How does a small protein grip a helix that bristles with positive charge? This site, on a zinc finger CGNR domain-containing protein from Bacillales, mixes flexible arginines and lysines with histidine rings and small uncharged side chains, so a binder must reconcile charge pairing with close packing.

Target: MEYYNELWFSFTFDLLNSYDPYYEEPERLDSPEQLNNLLQKYGVLCDETVALKELTAVRAYRDRLRDLIISGSDEQLGEFLTESELRSPLRPRLNAQGDGNFRYVYNPPDKNTGSLADRILAVCSRTLGRELTLYGRPRLKVCVSDPCREIFSDHSKNGLQRFCSKRCSTRYHVKKHRESQ

Starting minibinder: MFTSKGLDVYLYDDYLEFINEDGKVLKMPLDEFDDKLEDKEFNPGYDDLEAFLSVLEEVFKELEQ

Computed backbone of the complex, before any changes:
């Protein structure tokens, strides 16, 4: 069983959700410094200087991933994630857990395998691949609480989560309740 | 026999305000409301709408006291 990396999970979804046209400042990755801050926040590939070229590529990859998740076929999404990891391969380690069990732990790709942007995409692709294998495509969802556009992974028991957060759920239901009065 | 029609609900930045037909008011911090929703979703295992309506029913009964 592969180690579930919660930092990579949070990084990946924060990256996917870093552009939202309903905010006054819609692009949250508006400078190399902002991308560096995101990488530092989760300890992902954070020992490198972020060039403007890398920022531009990361935003393009984010937008492509978002498009594939929302409207791509299973085959298109799977092929994109697969090719991303092949281009900049992660580094597996098999770690003993002390109880006779073992887990795979994946380190980010080496600097010599590709650009910073390609290596960030590989981390995100592994993360999304793990979500897809554990939970399946239908649980990779977009929040329905207008104007929210957050992509989230539904980890609920019944798979019926519709909102990225309790706040979005409450906003939606209070609005519907008031409209029915 | 709770009906949602008997309770007005307003969402503010950090609290909700509930007002019944008699004009009685209850203010509830949003984190308290979220905790109550979470309890309903876990036990007895309601979906999001059922949990919402169940908490409203509790507020309605409290305001009737």
């Amino acid at each position: 069983m592969e180690y579930y990396n919660e930092l990579w999970f949070s990084f990946t979804f924060d990256l996917l959700n870093s552009y939202d046209p309903y905010y006054e400042e819609p692009e949250r990755l508006d400078s190399p410094e902002q991308l560096n801050n995101l990488l530092q926040k989760y300890g992902v590939l954070c020992d490198e200087t972020v060039a403007l070229k890398e920022l531009t590529a990361v935003r393009a990859y984010r937008d492509r991933l978002r498009d594939l998740i929302i409207s791509g076929s299973d085959e298109q999404l799977g092929e994109f994630l697969t090719e991303s990891e092949l281009r900049s391969p992660l580094r597996p380690r098999l770690n003993a857990q002390g109880d006779g069990n073992f887990r795979y732990v994946y380190n980010p790709p080496d600097k010599n395998t590709g650009s910073l942007a390609d290596r960030i995409l590989a981390v995100c692709s592994r993360t999304l691949g793990r979500e897809l294998t554990l939970y399946g495509r239908p649980r990779l969802k977009v929040c329905v609480s207008d104007p929210c556009r957050e992509i989230f992974s539904d980890h609920s028991k019944n798979g019926l989560q519709r909102f990225c957060s309790k706040r979005c759920s409450t906003r939606y239901h209070v609005k519907k309740h008031r409209e029915s009065q | 026999m709770f009906t949602s029609k008997g309770l007005d609900v307003y969402l503010y930045d950090d609290y909700l305000e509930f007002i019944n037909e008699d004009g009685k008011v209850l203010k509830m911090p949003l984190d308290e409301f979220d905790d109550k929703l979470e309890d309903k979703e876990f036990n007895p295992g309601y979906d999001d709408l059922e949990a919402f309506l169940s908490v409203l029913e509790e507020v309605f009964k409290e305001l009737e006291q």

All structures here are computed rather than measured, as is every verdict on whether binding improves or suffers. Mutations always refer to the binder, and each candidate is compared with the working design, the best so far.

## Candidate 1

What do Y10E, D34M and E64Q do? The predicted effect is strongly negative. On the first strand, Y10 both hydrogen-bonds to and lies against target R178, whereas E10 offers only a salt bridge. Position 34 still meets target K166, and position 64 makes no lasting contact. Charge may be a poor substitute for the ring's surface.

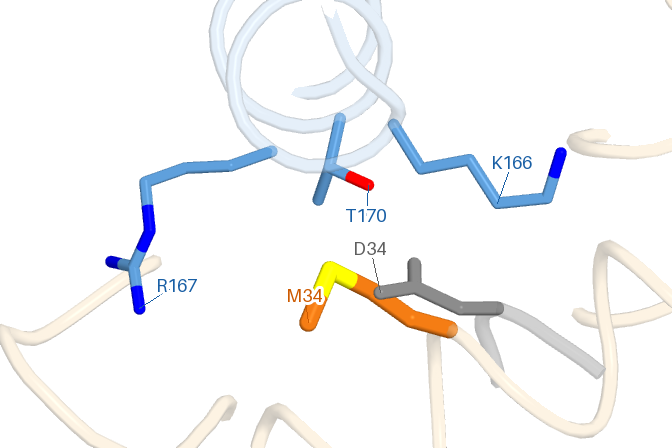
D34M near target K166, R167 and T170, with the old side chain gray, the new one orange and target residues blue. The close-ups each come from a single predicted structure, whose polar contacts are dashed; the text follows the consensus of the predictions, so the two can differ.

## Candidate 2

How do D34Q, E41L, F52L and L56V fare? They are predicted to be very harmful, leaving no reliable binding arrangement. The first helix loses two acids beside target K166, including the E41 salt bridge. In the second, F52, which covers target H173, V174 and H177, shrinks along with L56. Either loss could matter.

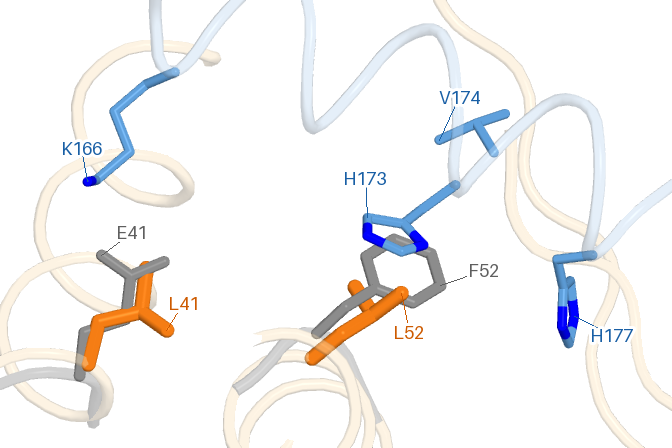
F52L and E41L, overlaid on the earlier pose, with target K166, H173, V174 and H177.

## Candidate 3

What follows from K5F, L7Y, F33M and L49K? Predicted binding suffers greatly, and the binder's placement becomes uncertain. Originally, K5 grazes target Q181, the L7 backbone bonds to H177, and F33 and L49 rest on target T170 and H173, respectively. No single mutation can be blamed.

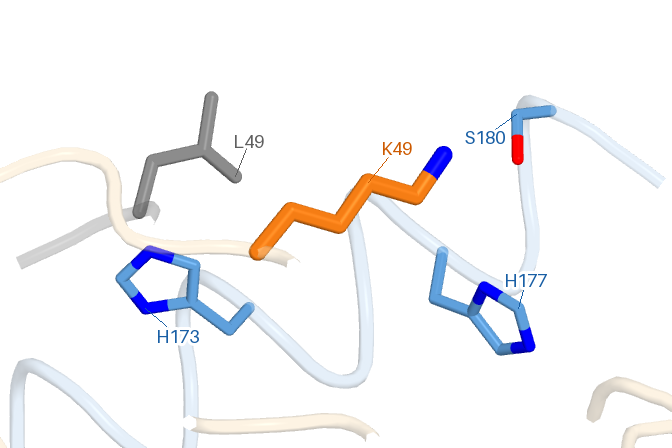
L49K with target H173, H177 and S180.

## Candidate 4

Do K5R, L11P, L37I and F52T help? The predicted effect is heavily negative, with no trustworthy complex. Binder L11 lies against target T170, R171 and V174, and proline, lacking a backbone NH, may distort its strand. Threonine also removes the broad F52 ring. K5 and L37 make only glancing contacts beforehand.

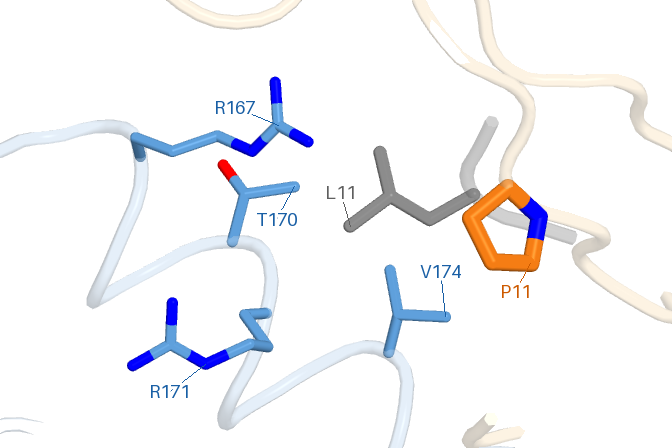
L11P, superimposed on the earlier pose, with target R167, T170, R171 and V174.

## Candidate 5

What about S4A, D8E, D47T and L53D? This set is predicted to be very harmful, and no clear pose emerges. Binder S4 has backbone bonds to target H177 and Q181, and D8 brushes Q181. Neither D47 nor L53 steadily touches the target, but a charge at 53 might destabilize the binder's own helix.

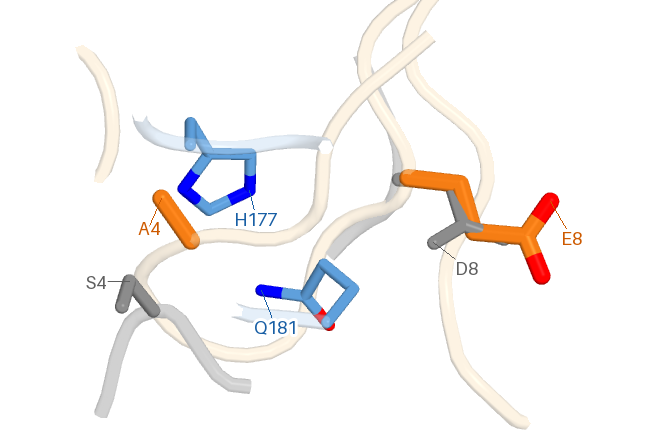
S4A and D8E, placed on the earlier pose, with target H177 and Q181.

## Candidate 6

How do S4V, D34M and L49K combine? The prediction is sharply negative, with docking unresolved. Positions 34 and 49 previously meet target K166 and H173. Branched valine might disfavor the loop shape that lets S4 bond to target H177 and Q181.

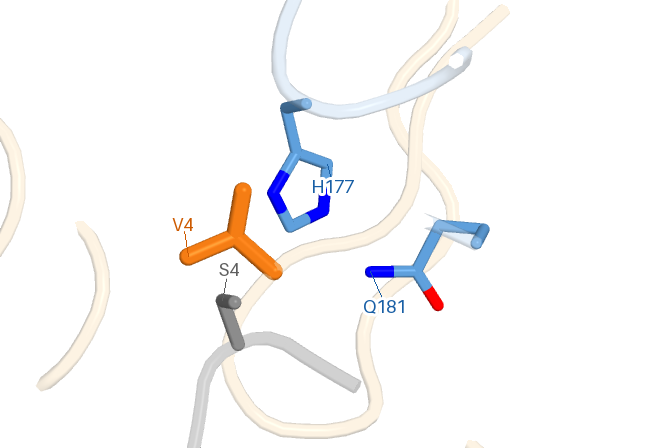
S4V, overlaid on the earlier pose, with target H177 and Q181.

## Candidate 7

What happens with V9E, D13E, L30I and F52A? Severe harm is predicted, and the binder finds no dependable position. V9 and F52 both cover target V174 and H177, so adding a charge and deleting a ring probably spoils a shared nonpolar patch. D13 and L30 only skim the target beforehand.

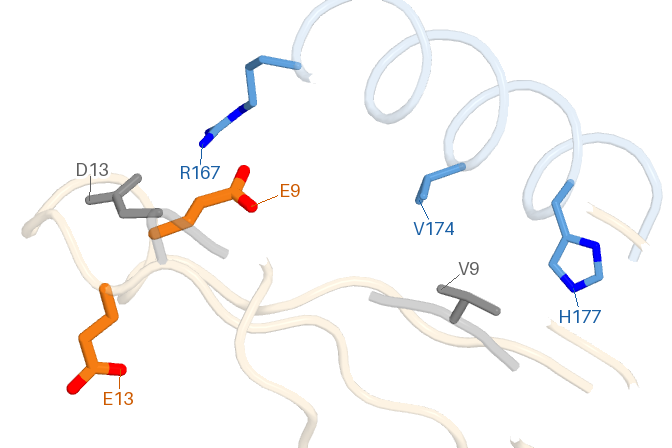
V9E and D13E, superimposed on the earlier pose, with target R167, V174 and H177.

## Candidate 8

Are L7F, D8L, Y10V and D34K useful? They are predicted to be highly harmful, yielding no convincing pose. Three alter the strand running past target H177, R178 and Q181, with valine unable to supply the Y10 hydroxyl or ring. K34 may also repel target K166.

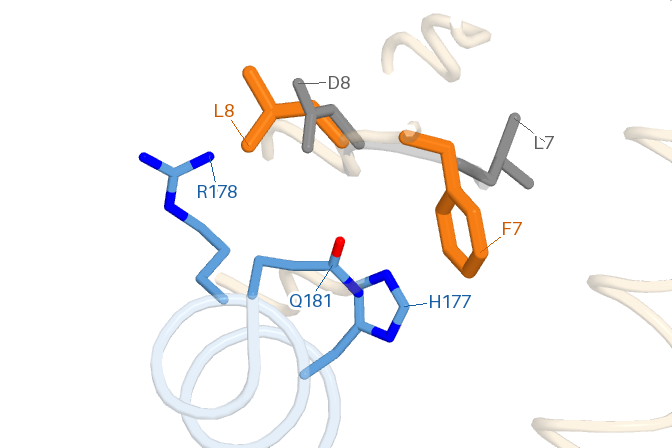
L7F and D8L, placed on the earlier pose, with target H177, R178 and Q181.

## Candidate 9

What comes of D34M, F42E and L49K? The predicted effect is positive, and this becomes the working design. M34 reaches target R167 as well as K166, plausibly because methionine can lie along their hydrocarbon stems. K49 keeps the contact with target H173, binder L16 gains one with T170, and E42 makes none that persists. Candidate 6 shares D34M and L49K, so the difference lies in keeping S4, adding E42, or both.

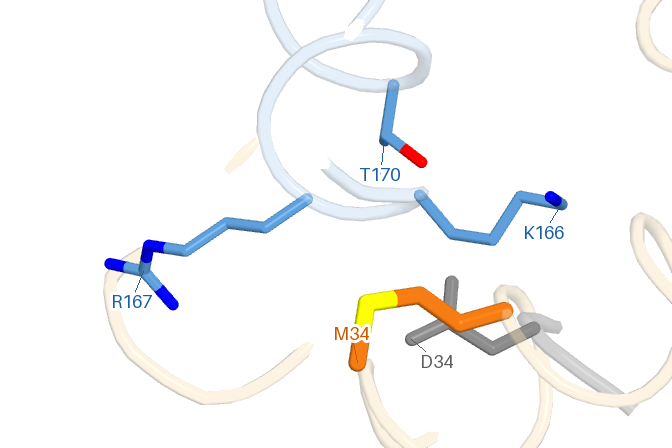
D34M with target K166, R167 and T170.

## Candidate 10

Where do T3D, L11M, V25T and P44L lead? They are predicted to be helpful, and all are carried forward. M11 meets target T170, R171 and V174 just as leucine does, while the other positions have no steady contact. Methionine might fit more flexibly, or removing proline might steady the first helix, but the contacts do not explain the gain.

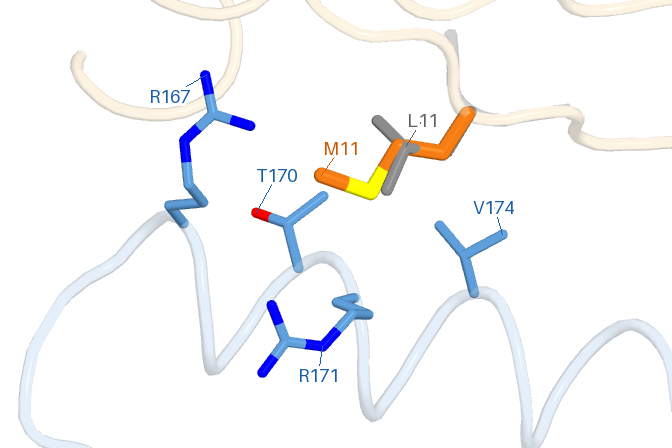
L11M with target R167, T170, R171 and V174.

## Candidate 11

How do S4Y, L7H, D48Y and K49T perform? The predicted effect is strongly negative, and the pose is indeterminate. Binder D48 forms a salt bridge with target R162, touches F163 and hydrogen-bonds to H173, a combination neutral tyrosine cannot reproduce. The other mutations alter positions facing target H173 and H177.

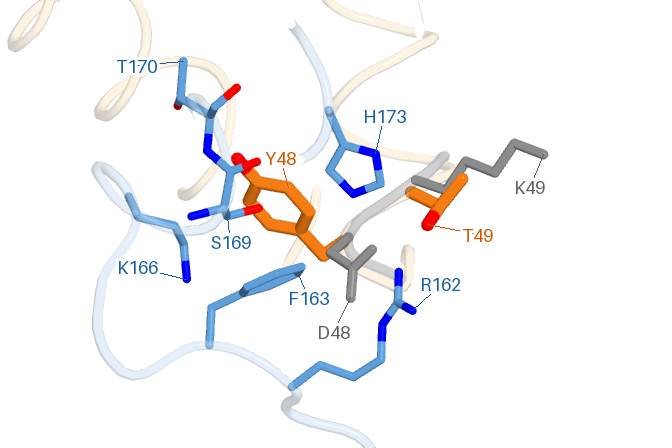
D48Y and K49T, overlaid on the earlier pose, with target R162, F163, K166 and H173.

## Candidate 12

What do L7I, D8H, Y10L and L16V bring? A large loss in binding is predicted. The binder shifts, positions 7 and 8 lose their hydrogen bonds to target Q181, and V16 no longer reaches T170. L10 hardly meets target R178, which also loses its bond to the V9 backbone. The strand seems to depend on mutually supporting contacts.

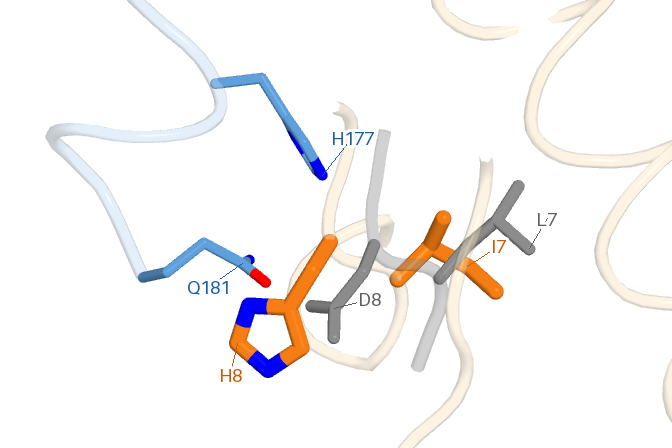
D8H and L7I with target H177 and Q181.

## Candidate 13

What is the effect of K5Y, Y10L, F33W and F52L? They are predicted to be very harmful, with no credible docking. Leucines replace the rings facing target R178 and the H173, V174 and H177 patch, probably covering less surface. Tryptophan may crowd target T170, while K5 has little contact to lose.

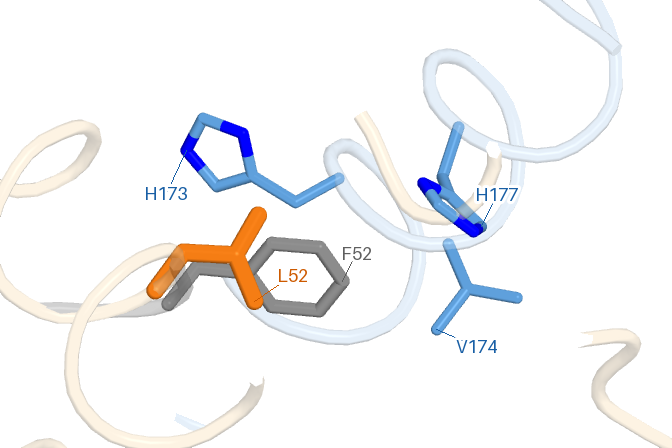
F52L, superimposed on the earlier pose, with target H173, V174 and H177.

## Candidate 14

How do D3T, D8E, M11L and M34D compare? The predicted effect is negative. Three restore starting residues: T3 remains uninvolved, L11 keeps the same partners, and D34 loses target R167. E8 drops the hydrogen bond to target Q181, perhaps because it is too long. The backbone bonds of S4 to target H177 and D13 to target R167 also vanish.

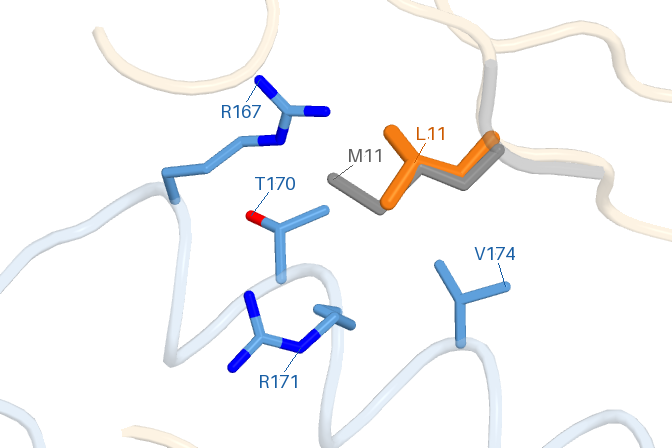
M11L with target R167, T170, R171 and V174.

## Candidate 15

What results from S4A, L7F, V9M and L16F? Considerable harm is predicted. M9 keeps valine's contacts, F16 adds target V174, and new contacts form with R167 and Q181. However, positions 4 and 7 lose their backbone bonds, D8 releases target Q181, and F52 and L56 leave H177. The gains apparently cannot offset a loosened grip around H177.

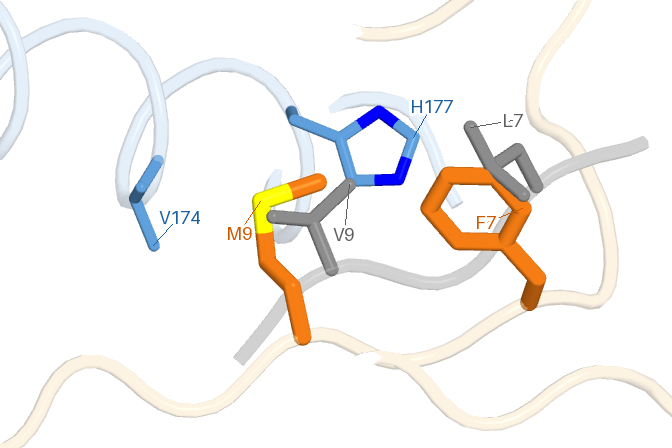
V9M and L7F with target V174 and H177.

## Candidate 16

What do M11L, D13R, L37D and L56Q change? The predicted effect is steeply negative, with no settled pose. Leucine at 11 has docked before, so suspicion falls on the others. R13 puts positive charge near target R167, D37 may disturb the binder's core, and Q56 makes a nonpolar contact with target H177 polar.

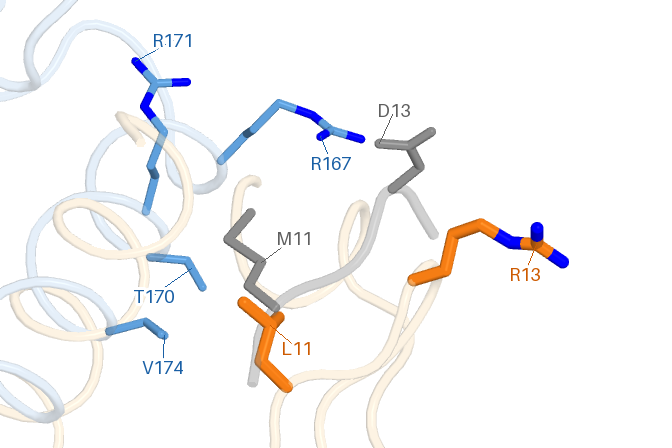
M11L and D13R, placed on the earlier pose, with target R167, T170, R171 and V174.

## What the target wants

Candidate 10 is the best overall, with a confidently modelled interface and far better predicted binding than the start. It carries T3D, L11M, V25T, D34M, F42E, P44L and L49K.

Final design: MFDSKGLDVYMYDDYLEFINEDGKTLKMPLDEFMDKLEDKEENLGYDDKEAFLSVLEEVFKELEQ

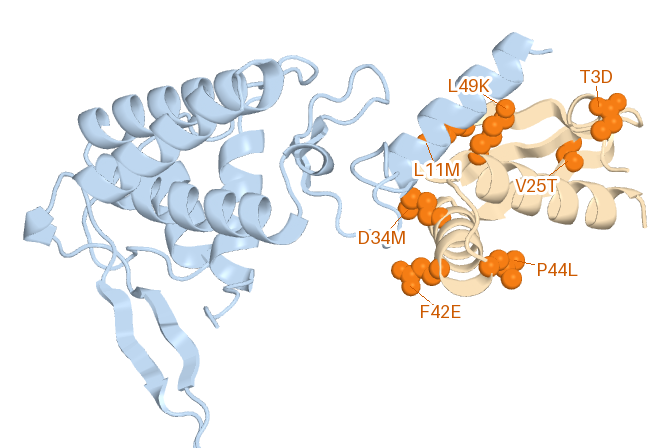
The final complex, with the target pale blue, the binder pale orange and side chains that differ from the start as orange spheres.

Because mutations come in groups, individual preferences are inferences. The predictions favor nonpolar cover for the target helix: binder V9, F52 and L56 around V174 and H177, and binder M11, L16 and F33 around T170. Positions 34 and 49 accommodate long side chains, with methionine along target K166 and R167 and lysine against H173.

They also favor acids at binder positions 41 and 48, paired with target K166 and R162, and tyrosine at 10 against target R178. Binder S4, L7, D8 and V9 hold the helix end through hydrogen bonds, mostly from the backbone. The predictions argue against reshaping that loop and strand, removing the Y10 or F52 rings, and placing charges at 9, 37 or 53.